Target, a polyhydroxyalkanoic acid synthase sequence from Rhodothermales: MPDIDLTRPHTLGRDGARRAADAVAARLKDEYRIRSEWSGDQLRVRGAGVKGELAVGEHDVRVTASLGLLARPFRNQLHREIERELDRALSHPA

Starting binder, a nanobody of 124 residues: AVQLQASGGGFVQPGGSLRLSCAASGFTVSSYVTGWFRQAPGKEREFVSYISAGEGSTYYADSVKGRFTISRDNSKNTVYLQMNSLRAEDTATYYCAKLELREILKNPEKPGYWGQGTQVTVSS

The predicted pose of the binder on its target:
């Protein structure tokens, strides 16, 4: 099972949700040096000690992540930060 | 200023036990992930154990699991490492560290603030 697994509904449509995911990815890259790459409607992310996906749907976004040993003690902090950034991005579509 | 003082090292025979202490100042140990690393001569530092913020979930490297126990005394702002069943390969300088997520993700070689180490030598 992934260490992080959360879903958020939205009303942005798939294209709006993809733009929101790009905004989250930009912040993760700037704040934590996390790299991202699209594969279909999945934005795959990876960095030192973390890898995951943002799966964009028409009506929701699902975020899953697996944490390496060094990052695992920070699971709850990372979960809260992802929730905050995702909620912000889905509330202020570009 | 953040300071971490590791102590309690020494010379011990294989199978013996030691308890290391990490006295912290400049931050509250229960509010941050704090942990232990070790470095033998000519080797890179390696992770030993973490204790998480808040309720204090514990994490261990496979090489020490079942033998070492990390704990925390919030009233003394101190983290401990109880080392049992010591082996020659446990010989190293042991460091305690305050860890931060941003620094781990940006620079996994230096994941936080480090104190001065304490020497543990296990030899027959």
């Amino acid at each position: 099972m992934p260490d992080i697994d959360l879903t958020r509904p939205h009303t942005l449509g798939r294209d709006g949700a993809r733009r929101a995911a790009d905004a989250v990815a930009a912040r993760l890259k700037d704040e934590y040096r996390i790299r991202s790459e699209w594969s279909g409607d999945q934005l795959r992310v990876r960095g030192a000690g973390v890898k995951g996906e943002l799966a964009v749907g028409e009506h929701d976004v699902r975020v899953t992540a697996s944490l390496g040993l060094l990052a695992r003690p920070f699971r709850n902090q990372l979960h809260r930060e992802i929730e905050r950034e995702l909620d912000r991005a889905l509330s202020h579509p570009a | 200023a953040v300071q971490l003082q590791a102590s309690g090292g020494g010379f011990v025979q294989p199978g013996g036990s030691l308890r290391l202490s990490c006295a912290a100042s400049g931050f509250t140990v229960s509010s941050y992930v704090t942990g232990w690393f070790r470095q033998a001569p000519g080797k890179e530092r390696e992770f030993v154990s973490y204790i998480s913020a808040g309720e204090g979930s514990t994490y261990y490297a496979d090489s020490v699991k079942g033998r070492f126990t990390i704990s925390r005394d919030n009233s003394k702002n101190t983290v401990y490492l109880q080392m049992n069943s010591l082996r020659a390969e446990d010989t190293a300088t042991y460091y305690c560290a305050k860890l931060e997520l941003r620094e781990i993700l940006k620079n996994p070689e230096k994941p936080g603030y480090w104190g001065q180490g304490t020497q543990v030598t296990v030899s027959s």

Residues are numbered sequentially along each chain, not by an antibody scheme. All structures and binding outcomes here come from computational prediction, not from measurement.

The site is largely helical. The target's Leu69, Leu70, Pro73 and Phe74 form a nonpolar patch, which the binder covers with Val33 from CDR1, Tyr50 and Tyr59 from CDR2, Leu99 and Ile104 from CDR3, and framework residues Phe37 and Phe47. Other CDR3 residues reach the target's Tyr32 and its charged neighbors, Glu31 and Arg33.

Each trial makes substitutions in the template, meaning the best design so far, which is initially the starting binder.

## Trial 1: L101F and P108A

In CDR3, Leu101 sits among the target's Tyr32, Phe74, Gln77 and Leu78, while Pro108 rests on the target's Ala48. The double substitution scores level with the template and is not kept. Phe101 meets the same partners, whereas Ala108 only grazes the target's Ala48 and Leu70. The space around position 101 appears to accept a larger hydrophobic group.

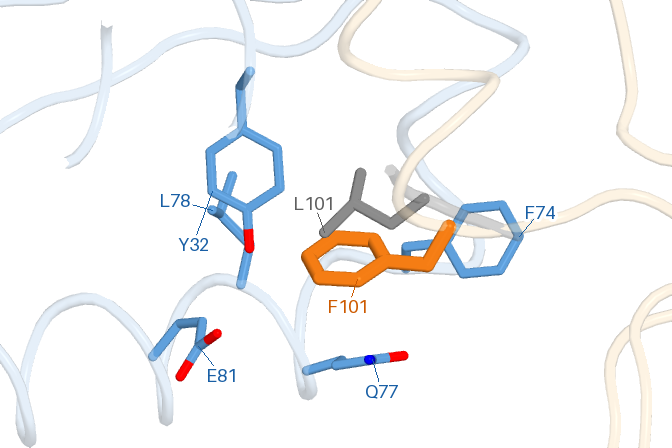
L101F, with the old side chain in gray, the new one in orange, and target residues Tyr32, Phe74, Gln77 and Leu78 in blue. Throughout, dashed lines are the polar contacts of just the one model drawn; only those that persist from model to model count as bonds in the text.

## Trial 2: I104L

Ile104 in CDR3 lies against the target's Leu70 and Phe74. Swapping it for its isomer leaves predicted binding essentially unchanged, so the template stands. Leu104 keeps those contacts and also reaches the target's Ala71, but rearranging the same nonpolar bulk seems to matter little.

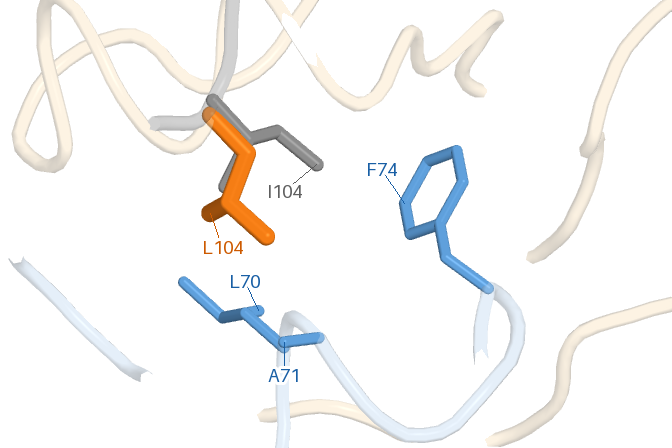
I104L beside target residues Leu70, Ala71 and Phe74.

## Trial 3: E100W and R102H

Both substitutions replace charged CDR3 residues: Glu100 brushes the target's Phe74, and Arg102 forms a salt bridge with the target's Glu31. The variant underperforms in silico and is dropped. It cannot be placed reliably on the target, so its contacts are unknown. Mostly neutral histidine may lose the charge pairing, or tryptophan may crowd the loop.

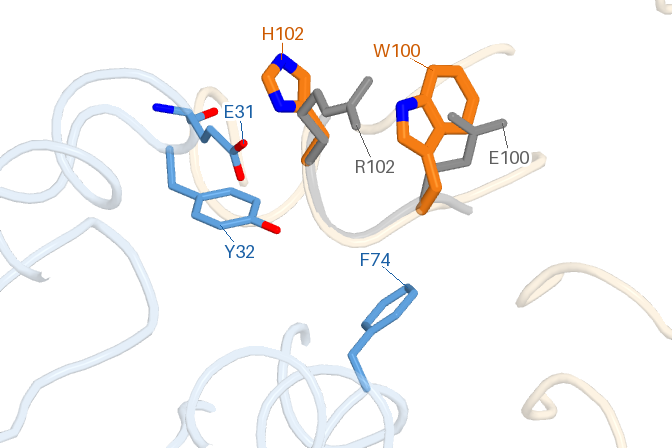
R102H and E100W near target residues Glu31, Tyr32 and Phe74.

## Trial 4: V33I and K106N

The binder's Val33 touches the target's Pro73 and Phe74, and Lys106 in CDR3 lies along the target's Arg33. Together the substitutions are predicted to weaken binding, and neither is retained. No dependable bound structure emerges. Isoleucine could be too large or asparagine too short, but the trial cannot separate these possibilities.

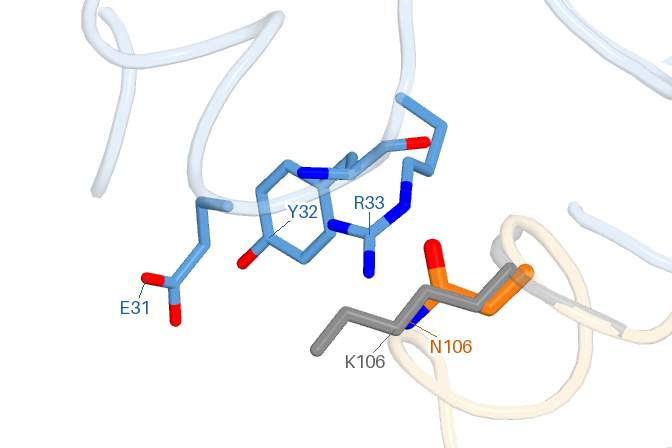
K106N with target residues Glu31, Tyr32 and Arg33.

## Trial 5: L105Y

Leu105 in CDR3 leans on the target's Tyr32. Tyrosine here is computed to be unfavorable, so leucine stays. The variant's binding geometry is uncertain, but a plausible reading is that a rigid, hydroxyl-bearing ring fits poorly where a smaller aliphatic side chain sits.

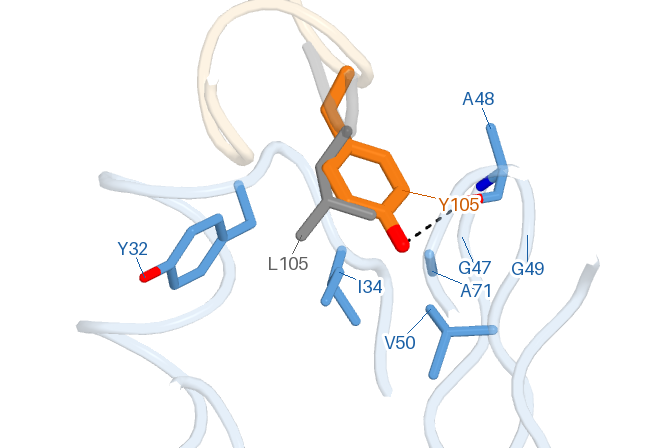
L105Y among target residues including Tyr32, Ile34, Ala48 and Val50.

## Trial 6: R102Y and K106F

Aromatic rings replace the binder's Arg102, which pairs with the target's Glu31, and Lys106, which touches the target's Arg33. The result scores below the template and is set aside. Without a trustworthy complex, one can only suggest that removing both positive charges reduces attraction to the target's acidic Asp30 and Glu31.

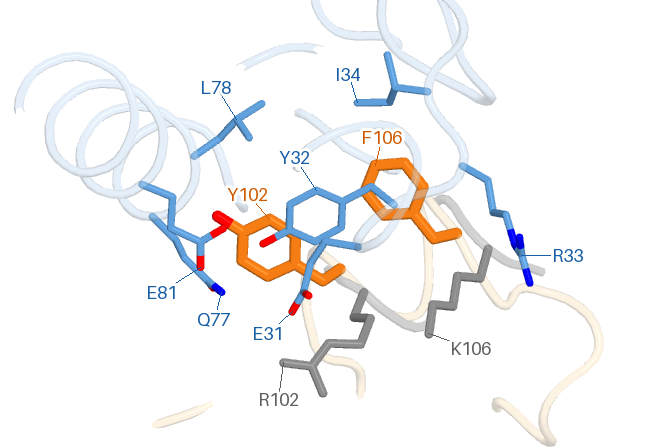
K106F and R102Y laid onto the template's pose, near target residues Glu31, Tyr32, Arg33 and Glu81.

## Trial 7: Y59W and R102W

Tyr59 in CDR2 covers the target's Arg72 and Pro73, and the binder's Arg102 holds its salt bridge to Glu31. Tryptophan at both positions is computed to be neutral and is not adopted. Trp59 keeps the same partners. Trp102 gives up the bridge and lies against the target's Tyr32 and Glu81, while the binder's Leu105 loses touch with Tyr32. The broad rings may supply enough packing to offset these losses.

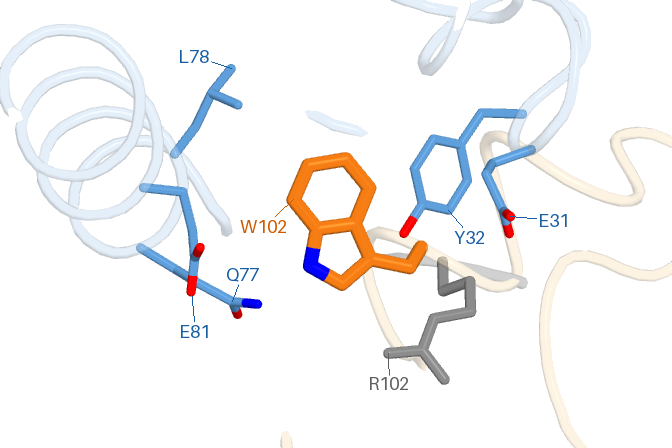
R102W with target residues Glu31, Tyr32 and Glu81.

## Trial 8: L101T

The binder's Leu101, nestled among the target's Tyr32, Phe74, Gln77 and Leu78, becomes threonine. This substitution is predicted to diminish binding and is discarded. The new contacts cannot be assigned with confidence. Since phenylalanine is tolerated in trial 1, threonine is probably too small and polar for these mostly hydrophobic surroundings.

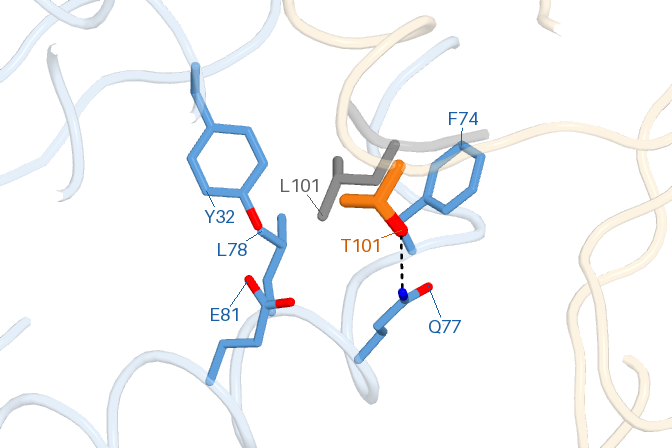
L101T amid target residues Tyr32, Phe74, Gln77 and Leu78.

## Trial 9: I104L and K106V

The binder's Ile104 contacts Leu70 and Phe74 on the target, and its Lys106 contacts the target's Arg33. The pair scores about even with the template, which is unchanged. Leu104 again adds the target's Ala71, Val106 touches both Tyr32 and Arg33, and the binder's Leu105 reaches the target's Val50. Extra contacts evidently need not improve a prediction.

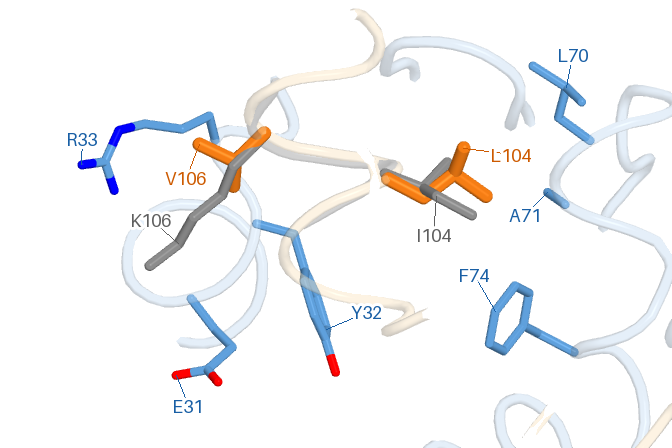
I104L and K106V beside target residues Tyr32, Arg33, Leu70, Ala71 and Phe74.

## Trial 10: V33R and P108L

Val33 in CDR1 faces the target's Pro73 and Phe74, while Pro108 in CDR3 meets the target's Ala48. In silico the variant underperforms, and it is not carried forward. Its position on the target is unresolved. A long, charged arginine probably suits the nonpolar patch badly, although losing proline could also loosen CDR3.

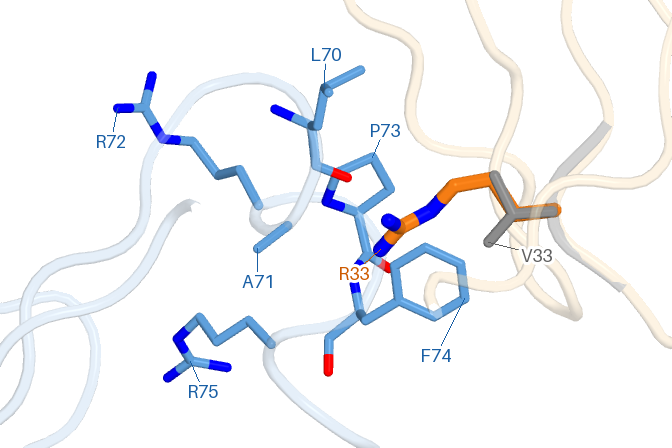
V33R laid onto the template's pose, near target residues Leu70, Arg72, Pro73 and Phe74.

## Trial 11: K106Q

The binder's Lys106, alongside the target's Arg33, becomes an uncharged amide. Predicted binding holds steady, and the template keeps lysine. Gln106 touches the target's Tyr32 and Arg33 and hydrogen bonds to the backbone of Glu31. That bond may only repay the cost of taking polar groups out of water.

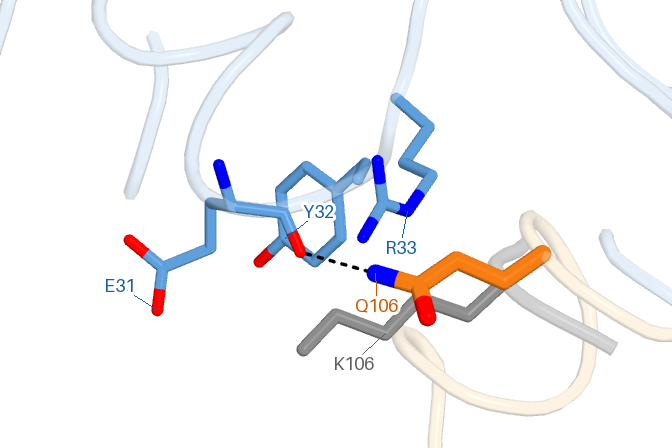
K106Q next to target residues Glu31, Tyr32 and Arg33.

## Trial 12: L99F

Leu99 in CDR3 rests against the target's Phe74. Phenylalanine makes no clear difference in silico, so leucine remains. Phe99 has the same partner, and the binder's Arg102 gains some packing against the target's Glu31. Either hydrophobic side chain seems adequate at position 99.

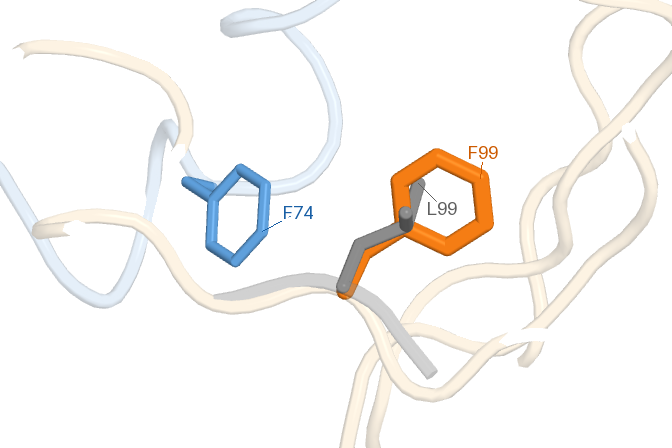
L99F beside target residue Phe74.

## Trial 13: K106R

Arginine replaces the binder's Lys106, preserving the positive charge beside the target's Arg33. The substitution is predicted to strengthen binding, and this variant becomes the template. Arg106 lies against the target's Tyr32 and Arg33, hydrogen bonds to the backbones of Asp30 and Glu31, and uses its own backbone to bond with Arg33.

Arginine's guanidinium group can engage several carbonyl oxygens at once, which may explain an advantage that glutamine does not give. These bonds at the end of a target helix apparently outweigh repulsion from the nearby Arg33.

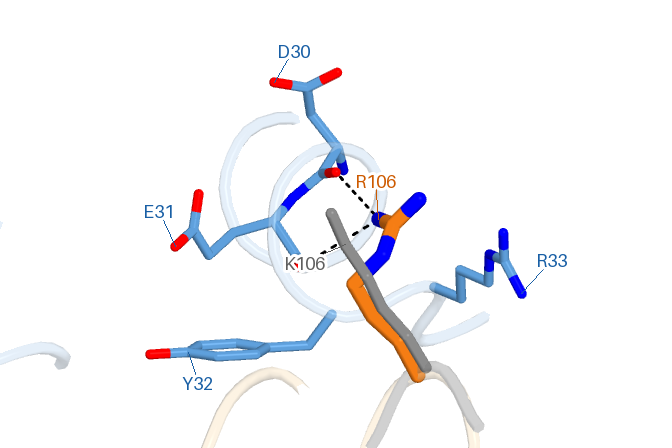
K106R with target residues Asp30, Glu31, Tyr32 and Arg33.

## Trial 14: Y50M and Y59F

In CDR2, Tyr50 touches the target's Leu70 and Pro73, and Tyr59 touches its Arg72 and Pro73. The variant outperforms the template in silico, so both substitutions are carried forward with Arg106. Met50 and Phe59 keep the same partners, leaving the gain unexplained by contacts alone. Shedding hydroxyl groups may suit this nonpolar patch, and flexible methionine may fit it more closely, but neither substitution can be credited individually.

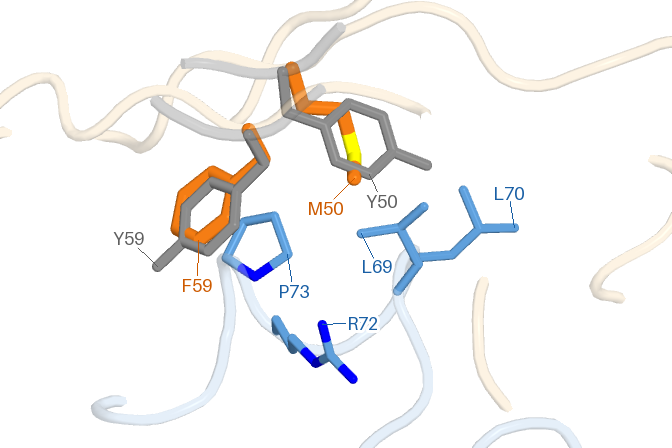
Y50M and Y59F against target residues Leu69, Leu70, Arg72 and Pro73.

## Trial 15: R102Y

In the current template, Arg102 lies against the target's Glu31 and Tyr32 and forms a salt bridge with Glu31. Tyrosine is computed to be unfavorable, and arginine is retained. Tyr102 keeps only the Tyr32 contact, and the binder's Arg106 loses its backbone bond to the target's Arg33.

A new hydrogen bond from the binder's Glu55 to the target's Asn76 does not appear to compensate. Unlike tryptophan in trial 7, tyrosine surrenders the bridge without reaching the target's Glu81, which may account for the difference.

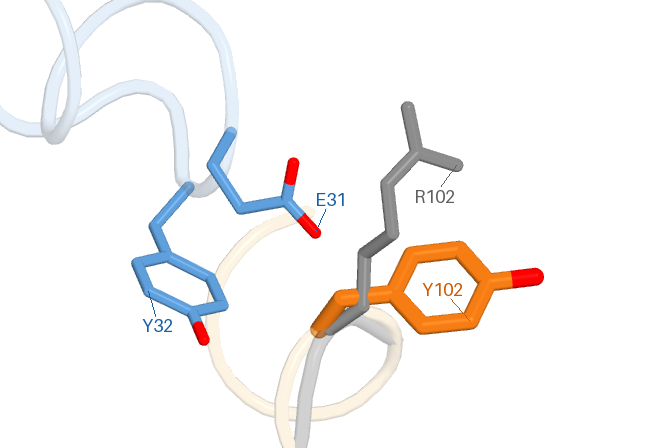
R102Y near target residues Glu31 and Tyr32.

## Trial 16: I104V

The binder's Ile104 now contacts the target's Leu70, Ala71 and Phe74. Shortening it to valine is predicted to boost binding, and the variant becomes the template. Val104 touches the same residues, so the contacts offer no explanation. Given that leucine is neutral in earlier templates, slightly less bulk may let the loop settle more comfortably.

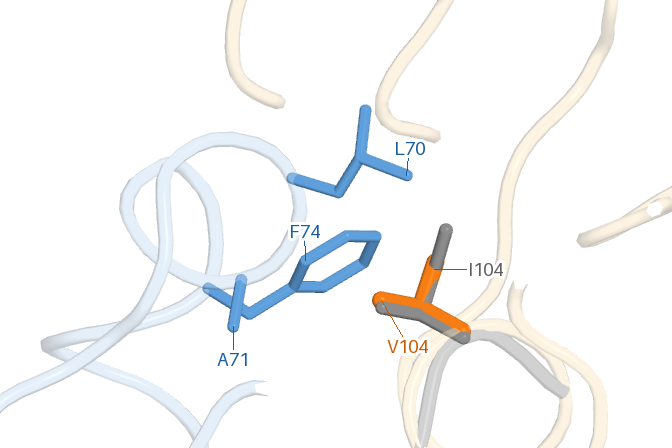
I104V beside target residues Leu70, Ala71 and Phe74.

## The final design

The best design combines Y50M, Y59F, I104V and K106R. It scores far above the starting binder in silico, and its interface is predicted with confidence.

Final sequence: AVQLQASGGGFVQPGGSLRLSCAASGFTVSSYVTGWFRQAPGKEREFVSMISAGEGSTFYADSVKGRFTISRDNSKNTVYLQMNSLRAEDTATYYCAKLELREVLRNPEKPGYWGQGTQVTVSS

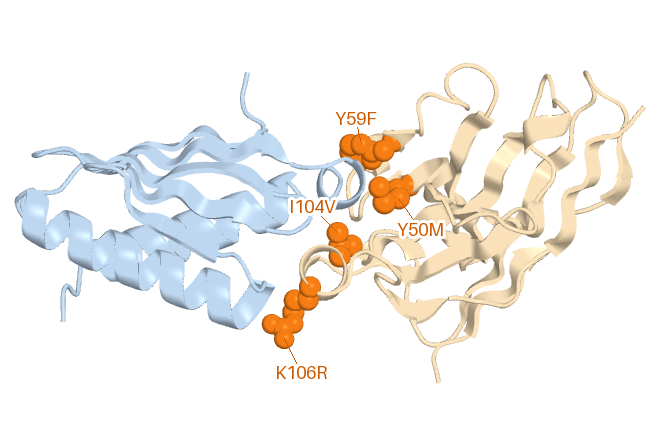
The final complex, with the target in pale blue, the binder in pale orange, and side chains that differ from the start as orange spheres.

## What this target wants

The predictions favor hydrophobic coverage of the target's Leu69, Leu70, Pro73 and Phe74. The binder supplies it through Val33, Phe37, Phe47, Leu99, the Met50 and Phe59 pair, and a compact Val104. Around the target's Tyr32, they favor a sizeable nonpolar residue at binder position 101 and leucine over tyrosine at 105.

At the polar edge, the predictions favor arginine at binder positions 102 and 106, the first pairing with the target's Glu31 and the second bonding to the backbone of Asp30 and Glu31.

The clearest things to avoid in the binder are threonine at 101 and tyrosine at 102 or 105, each computed to be unfavorable alone. Larger residues at 33, tryptophan at 100, histidine at 102, asparagine or phenylalanine at 106, and leucine at 108 also merit caution, although the evidence against them comes only from paired substitutions.